Designing an antibody against a MaoC family acyl dehydratase

An arginine on a beta strand stands out in this site on the target, a MaoC family acyl dehydratase. The site also includes acidic residues on strands and loops, and a helical histidine.

Target sequence: MTTYFEDRSEGDTDRFGSYHVTEAEIVEFATTYDPQWFHTDPVRAESASIYGRLIASGWHTAAMTMRMLVDHRLRDAKALGALGVDDLRWPNPVFPGETLSVETEVVETRRSEGAPERGIVRTDVRTVDDTDETKLEMTPIVLYASREA

Starting antibody Fv: VH: EVQLQESGPSLVKPSQTLSLTCSVTGDSVKNSGWSWIRKFPGNKLEYMGYIMKKGGTLYHPSLKSRISITRDTSKNQHYLQLSSVTTEDTATYYCANGRSFYWGEGTLVTVSA VL: DIVLTQSPATLSVTPGDSVSLSCRASQSVRNALHWYQQKSHESPRLLIKYASQLESGIPSRFSGSGSGTDFTLSINSVETEDFGMYFCQQNYEFPPTFGGGTKLEIK

Predicted starting complex, target first:
Amino acid sequence: MTTYFEDRSEGDTDRFGSYHVTEAEIVEFATTYDPQWFHTDPVRAESASIYGRLIASGWHTAAMTMRMLVDHRLRDAKALGALGVDDLRWPNPVFPGETLSVETEVVETRRSEGAPERGIVRTDVRTVDDTDETKLEMTPIVLYASREA
Amino acid sequence: EVQLQESGPSLVKPSQTLSLTCSVTGDSVKNSGWSWIRKFPGNKLEYMGYIMKKGGTLYHPSLKSRISITRDTSKNQHYLQLSSVTTEDTATYYCANGRSFYWGEGTLVTVSA
Amino acid sequence: DIVLTQSPATLSVTPGDSVSLSCRASQSVRNALHWYQQKSHESPRLLIKYASQLESGIPSRFSGSGSGTDFTLSINSVETEDFGMYFCQQNYEFPPTFGGGTKLEIK
Repeated sequence: MTTYFEDRSEGDTDRFGSYHVTEAEIVEFATTYDPQWFHTDPVRAESASIYGRLIASGWHTAAMTMRMLVDHRLRDAKALGALGVDDLRWPNPVFPGETLSVETEVVETRRSEGAPERGIVRTDVRTVDDTDETKLEMTPIVLYASREA
Repeated sequence: EVQLQESGPSLVKPSQTLSLTCSVTGDSVKNSGWSWIRKFPGNKLEYMGYIMKKGGTLYHPSLKSRISITRDTSKNQHYLQLSSVTTEDTATYYCANGRSFYWGEGTLVTVSA
Repeated sequence: DIVLTQSPATLSVTPGDSVSLSCRASQSVRNALHWYQQKSHESPRLLIKYASQLESGIPSRFSGSGSGTDFTLSINSVETEDFGMYFCQQNYEFPPTFGGGTKLEIK
């Protein structure tokens, strides 16, 4: 149940989540944090955007991804915090009405130098829609508590 | 339109390895993930495993020691191997897209001496 | 694993009747619950995805409702082509799991 550093192995994979994206949510997030017209104005986005529709802010896609990571992985983990995120990319836009899920693979585990009570786990994260189109890729760097002192 | 077709032996002896092929037409196998599912006598369905678009695999915990799912992009196929079979592995085997929304026709495999 | 419990196991009806099939999850799957029909000697056919989204090409007499742990598939005015097995499936967490099925049969 509780996940410690030692419970993560390189090559571990997972798939989870179901996040339904609404137009209202896209506008609400973007109005606060990324108020560009192609994220806030559905009518203008339909007529003038290169995508022909309203799209979510990339930062909103990252937030939705984080919510799924928390709900499925981090709520029962001894995560001490994140040191950063490598290689954040938004290959394809997120449209209203899409449903998102997450695939993960642990790519590196290492114990912190001089601190045997904790270790670092780097995980490749891919957020996809129901046609398996990739909406986000990133590699979070998360610090986990060790069972061992 | 994407189509999925299972192929392989219909009869396998206990202790042998069951090997099945899923042929994909209408799209490239590299463009998505792919699943294998089986249906036992009595209508019980079991999700066996999944190969991700990026090549990583996920397996049902009860099968993890004896299952392998692989793919060959040049042949546009993906494969199921299940080792050390017993009569309890008798089932209809389906390949499906990664979300398991669209399934092949299925192939009955009987494990019998 | 998330257990899905379908009821009833068998439902005998006359064409024209309206019916509801139940699927209950052992824990919340939010809206990640999908419904399939399987007729004799055929592969499963997706009817409803994400609890309530009717799949393209499926007749509008089918509908789905629910979220969390309690889900319902409804068939308004059953037709003779609707008889067969109905399964629910969750893909909220790995491994995806299936219900035991409801057999819809002619009375």

Structures and outcomes alike are computed, so a prediction rather than an assay settles every ranking. Antibody residues are marked HC (heavy chain) or LC (light chain), and unmarked residues belong to the target. Numbering runs sequentially along each chain.

1. Problem: How does histidine in place of LC Tyr92, in CDR-L3, fare? Solution: It underperforms the starting design in silico and is dropped. The tyrosine lies against Gly17, Ser18 and His72, hydrogen bonding to His72 and, backbone to backbone, to Gly17. Histidine keeps only the packing with His72, so its smaller ring probably seats the loop less well.

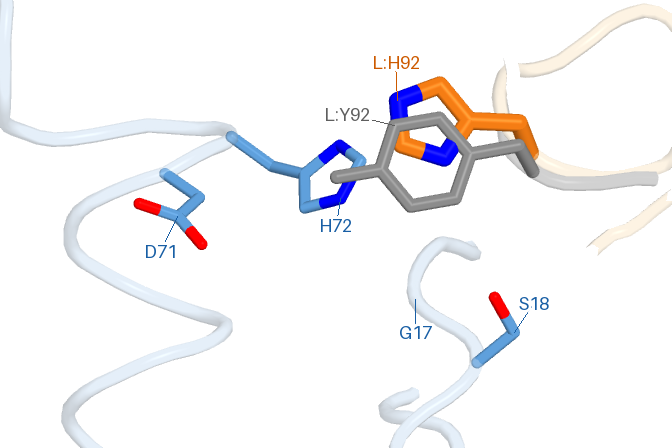
Histidine in place of LC Tyr92 near Gly17, Ser18 and His72, with the old side chain gray, the new one orange and target residues blue. Dashes in these pictures mark polar contacts in a single prediction; the description keeps to bonds found in a majority of the models.

2. Problem: What follows from threonine in place of HC Lys30 in CDR-H1, with serine in place of HC Gly98 and alanine in place of HC Ser100 in CDR-H3? Solution: The candidate ranks higher and becomes the running best, carrying all three edits forward. Where glycine only grazes Arg15, HC Ser98 hydrogen bonds to Arg15 and Asp132, and HC Arg99 gains a salt bridge to Asp132. The other edited positions make no lasting contact before or after, though this candidate alone cannot assign credit.

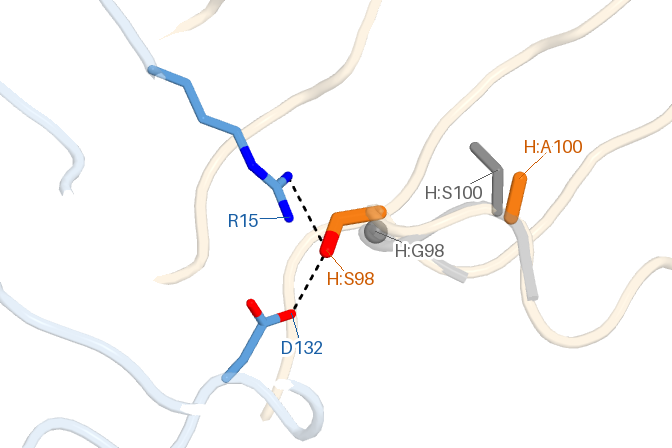
Serine in place of HC Gly98 and alanine in place of HC Ser100, with Arg15 and Asp132.

3. Problem: What about aspartate in place of HC Leu58 (CDR-H2), lysine in place of LC Arg30 (CDR-L1) and aspartate in place of LC Pro96 (CDR-L3)? Solution: Together they rank lower, and the running best stands. LC Asp96 adds a salt bridge to Arg15, and LC Lys30 preserves the one to Asp71. However, HC Asp58 gives up leucine's packing along Thr13, Asp14 and Arg15 and puts negative charge beside Asp14, which may outweigh the gain.

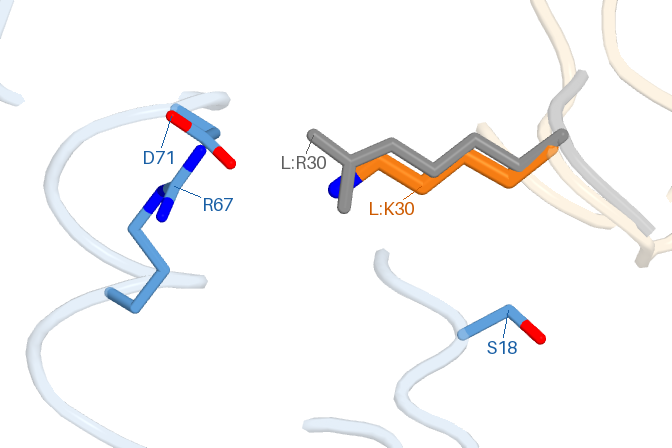
Lysine in place of LC Arg30, with Ser18, Arg67 and Asp71.

4. Problem: What does glycine in place of HC Ser98 do on its own? Solution: It underperforms the running best, so serine stays. The hydrogen bonds to Arg15 and Asp132 fade to glancing contact, and packing regained elsewhere does not compensate. This reversal isolates the serine as a contributor to candidate 2.

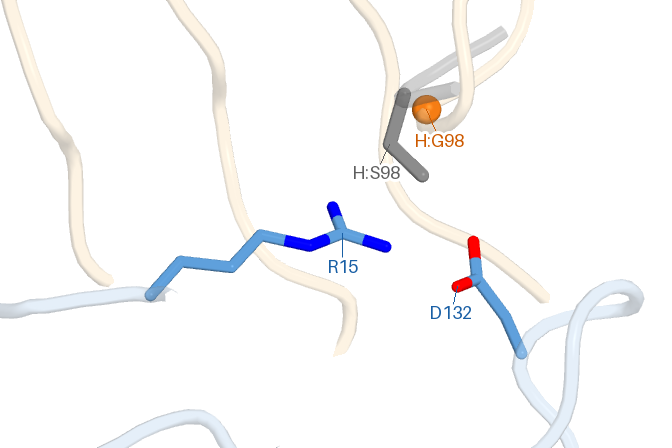
Glycine in place of HC Ser98, with Arg15 and Asp132.

5. Problem: Where does histidine in place of HC Leu58 rank? Solution: Far lower, and leucine is retained. Histidine still touches Thr13 and Asp14 and adds a hydrogen bond to the Thr13 backbone, but it leaves Arg15, and HC Tyr50 loses its bond to Glu103. This strand seems better suited to a nonpolar side chain lying along it.

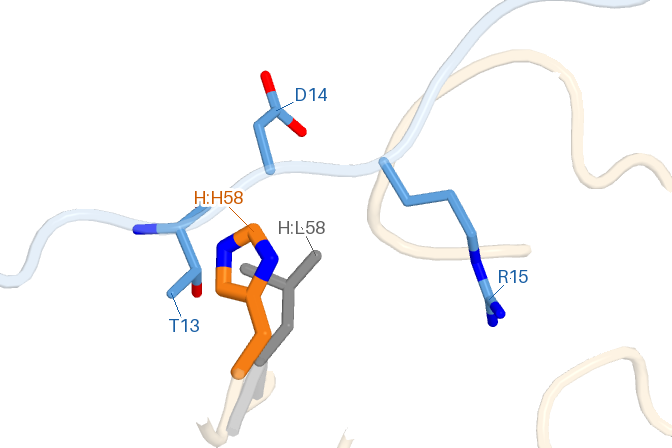
Histidine in place of HC Leu58, with Thr13, Asp14 and Arg15.

6. Problem: How does aspartate in place of LC Pro96 fare alone? Solution: It outperforms the running best in silico and is carried forward. Proline has no lasting contact, whereas the carboxylate pairs with Arg15, plausibly offsetting the nearby positive charge of HC Arg99. The setback in candidate 3 therefore appears to involve one or both of its other edits.

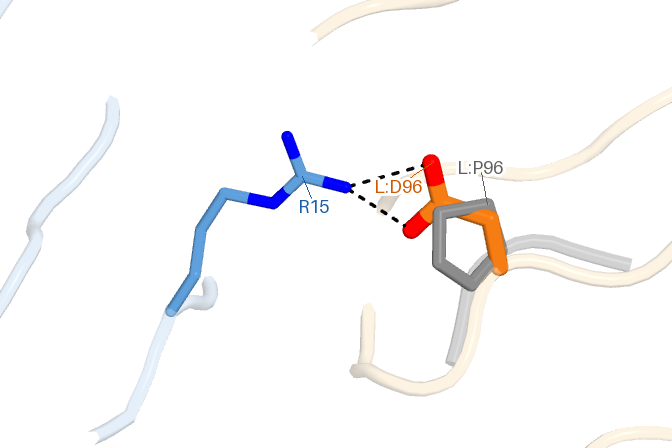
Aspartate in place of LC Pro96, with Arg15.

7. Problem: What happens with glycine in place of LC Phe94, in CDR-L3? Solution: The candidate ranks lower and is set aside. Either residue only brushes Arg15, so direct contacts do not explain the result. Packing is lost between LC Glu93 and His72 and between HC Phe101 and Asp130, perhaps because glycine loosens the loops.

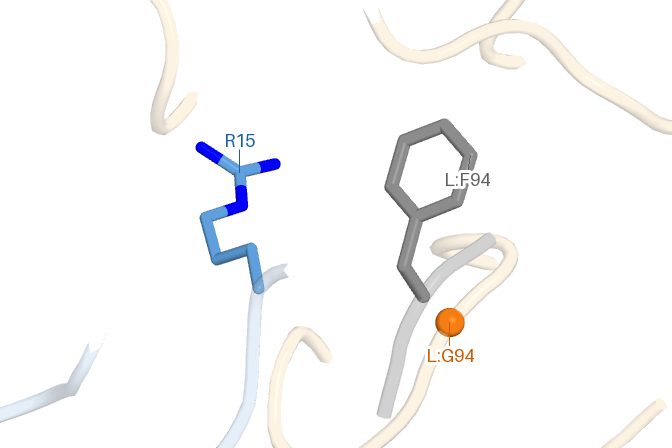
Glycine in place of LC Phe94, with Arg15.

8. Problem: With LC Asp96 present, what does glycine in place of HC Ser98 do? Solution: Again it underperforms, and serine remains. The backbone still bonds to Arg15, but the hydrogen bond to Asp132 disappears, and HC Arg99 and HC Phe101 stop resting against Asp130. The hydroxyl may help hold CDR-H3 against this acidic loop.

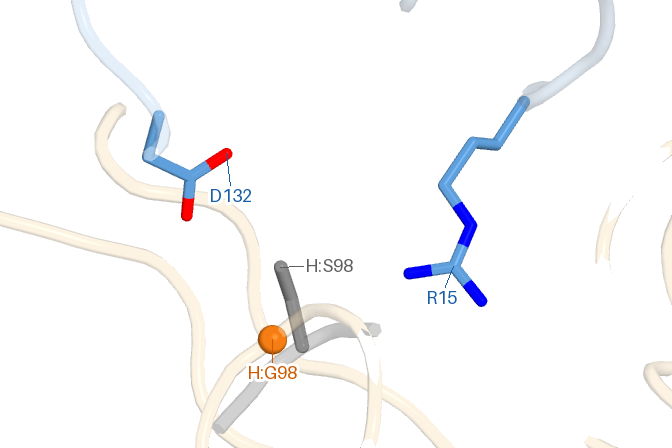
Glycine in place of HC Ser98, beside Arg15 and Asp132.

9. Problem: How does asparagine in place of LC Asp96 compare? Solution: It ranks lower, so aspartate is kept. The neutral amide has no stable contact with Arg15, and HC Ser98 loses its bond to Asp132. Since the two side chains are similar in size, charge is the likely difference.

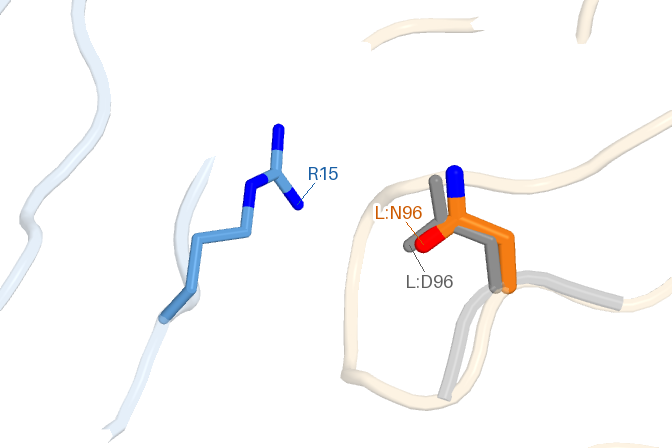
Asparagine in place of LC Asp96, with Arg15.

10. Problem: What comes of tyrosine in place of HC Ser98? Solution: This candidate underperforms and is discarded. Tyrosine bonds to the Asp129 backbone and leans on Asp132, but forfeits serine's hydrogen bonds to Arg15 and Asp132. Its hydroxyl probably sits too far out to do the same job.

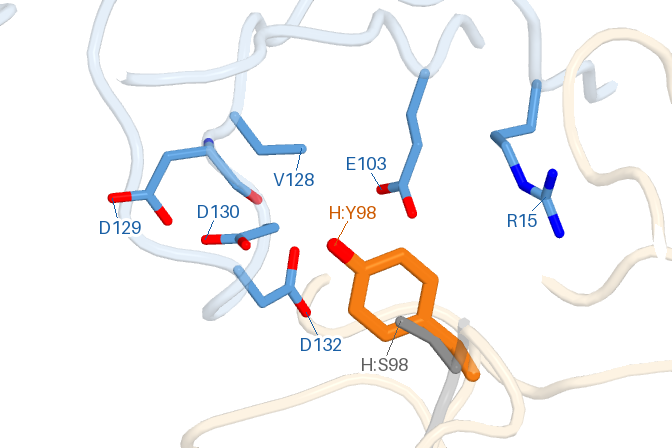
Tyrosine in place of HC Ser98, with Arg15, Asp129, Asp130 and Asp132.

11. Problem: Where does asparagine in place of LC Tyr50, in CDR-L2, rank? Solution: About level with the running best, which is unchanged. Asparagine keeps the contact with Thr99 and the hydrogen bond to Asp130, so the ring's packing against Asp130 seems dispensable. HC Ser98 also loses its bond to Asp132 here, a caution against explaining any ranking by that bond alone.

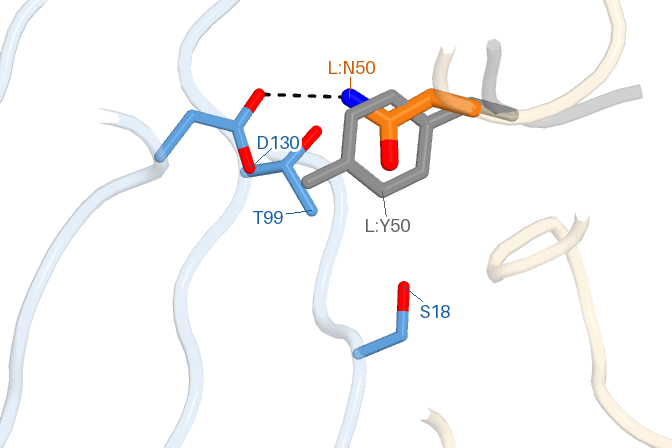
Asparagine in place of LC Tyr50, with Ser18, Thr99 and Asp130.

12. Problem: What results from glycine in place of HC Ser98, tyrosine in place of HC Phe101 (also CDR-H3) and valine in place of LC Asp96? Solution: The combination ranks far lower and is rejected. HC Tyr101 keeps its packing and adds a hydrogen bond to Asp130, but the salt bridge to Arg15 vanishes along with serine's hydrogen bonds. Depriving Arg15 of these partners together is a plausible cause, while the tyrosine's own effect is unknown.

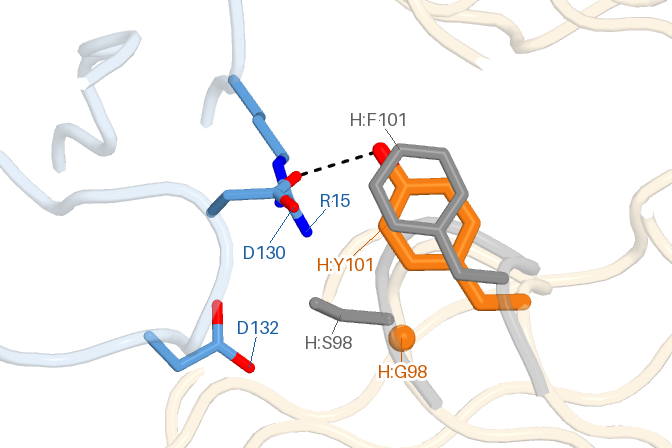
Glycine in place of HC Ser98 and tyrosine in place of HC Phe101, with Arg15, Asp130 and Asp132.

13. Problem: How does aspartate in place of HC Thr57, in CDR-H2, fare? Solution: The ranking is essentially unchanged, and threonine stays. Either residue bonds to Thr13 through its own backbone, which probably explains the tolerance.

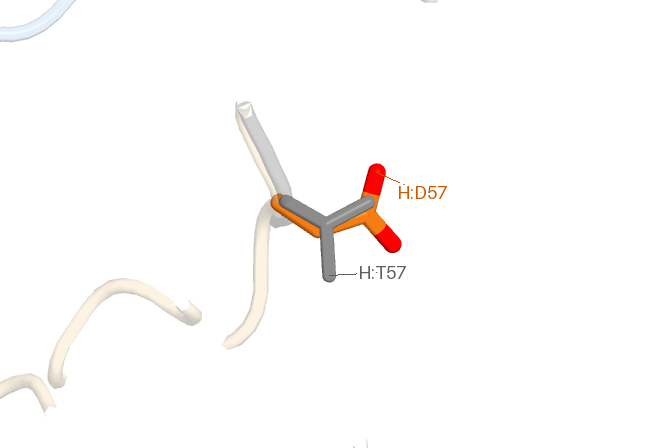
Aspartate in place of HC Thr57, with no target residue near enough to draw.

14. Problem: What about glutamine in place of HC Met52 (CDR-H2), isoleucine in place of HC Ser98 and serine in place of LC Lys49 (framework)? Solution: They underperform by a wide margin, and none is kept. Glutamine preserves methionine's contacts with Thr13 and Glu103 and adds bonds to the Asp14 and Thr104 backbones. But HC Ile98 merely rests against Arg15 without serine's hydrogen bonds, and LC Ser49 loses lysine's salt bridge to Asp130. These polar losses may dominate, though no edit is isolated.

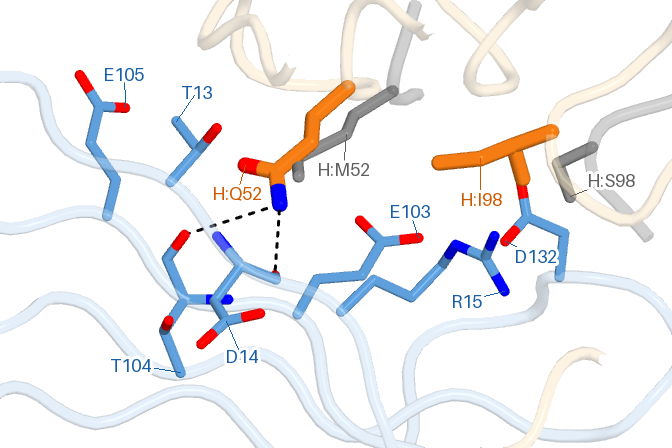
Glutamine in place of HC Met52 and isoleucine in place of HC Ser98, with Thr13, Asp14, Arg15, Glu103, Thr104 and Asp132.

15. Problem: What does leucine in place of LC Ala32, in CDR-L1, do? Solution: It ranks far lower, leaving alanine in place. Leucine presses against Ser18, which alanine only skims, but LC Tyr92 loses its backbone bond to Gly17 and its packing with Gly17 and Ser18. The added bulk seems to crowd out a more valuable neighbour.

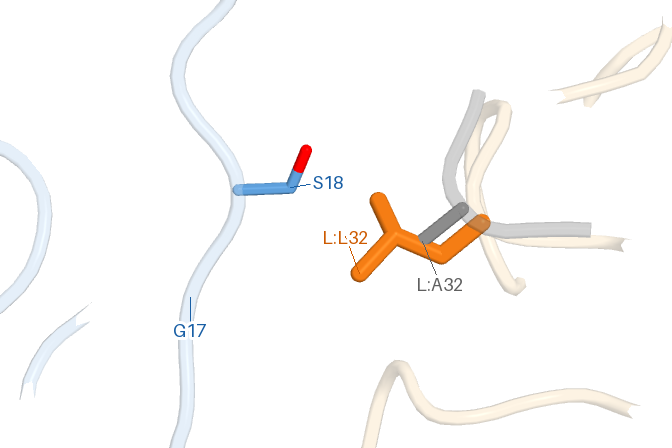
Leucine in place of LC Ala32, with Gly17 and Ser18.

16. Problem: How does alanine in place of LC Glu93, in CDR-L3, compare? Solution: It roughly matches the running best and is not adopted. Glutamate lies against His72, hydrogen bonds to it and forms a salt bridge with Arg73, while alanine hardly reaches Arg15 and His72. The contacts do not explain why this costs so little.

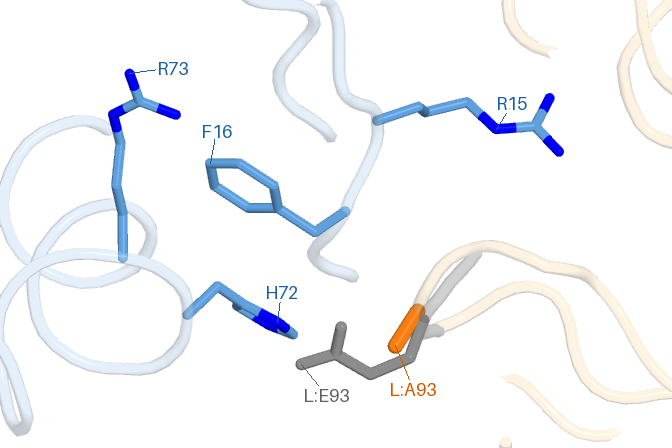
Alanine in place of LC Glu93, with Arg15, His72 and Arg73.

The overall best is candidate 6, which carries HC Thr30, HC Ser98, HC Ala100 and LC Asp96. It ranks far higher than the start, and its interface is predicted with confidence.

Final sequence: VH: EVQLQESGPSLVKPSQTLSLTCSVTGDSVTNSGWSWIRKFPGNKLEYMGYIMKKGGTLYHPSLKSRISITRDTSKNQHYLQLSSVTTEDTATYYCANSRAFYWGEGTLVTVSA VL: DIVLTQSPATLSVTPGDSVSLSCRASQSVRNALHWYQQKSHESPRLLIKYASQLESGIPSRFSGSGSGTDFTLSINSVETEDFGMYFCQQNYEFPDTFGGGTKLEIK

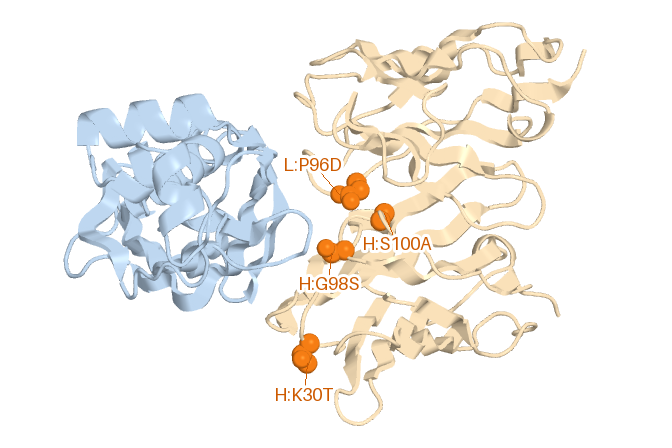
The whole final complex, with the target pale blue, the antibody pale orange and side chains that differ from the start as orange spheres.

The predictions favor a binder built around Arg15, with a negative charge at LC position 96, a small hydrogen-bonding serine at HC position 98 that also reaches Asp132, and a nonpolar leucine at HC position 58 along Thr13 to Arg15. They also favor LC Tyr92 against Gly17, Ser18 and His72, a small residue at LC position 32 to leave it room, and phenylalanine over glycine at LC position 94. HC position 57 and LC positions 50 and 93 each tolerate the one replacement tried. For predicted binding, avoid neutralizing LC Asp96, shrinking or enlarging HC Ser98, making HC Leu58 polar, or crowding LC Tyr92, even when the edit adds a contact of its own.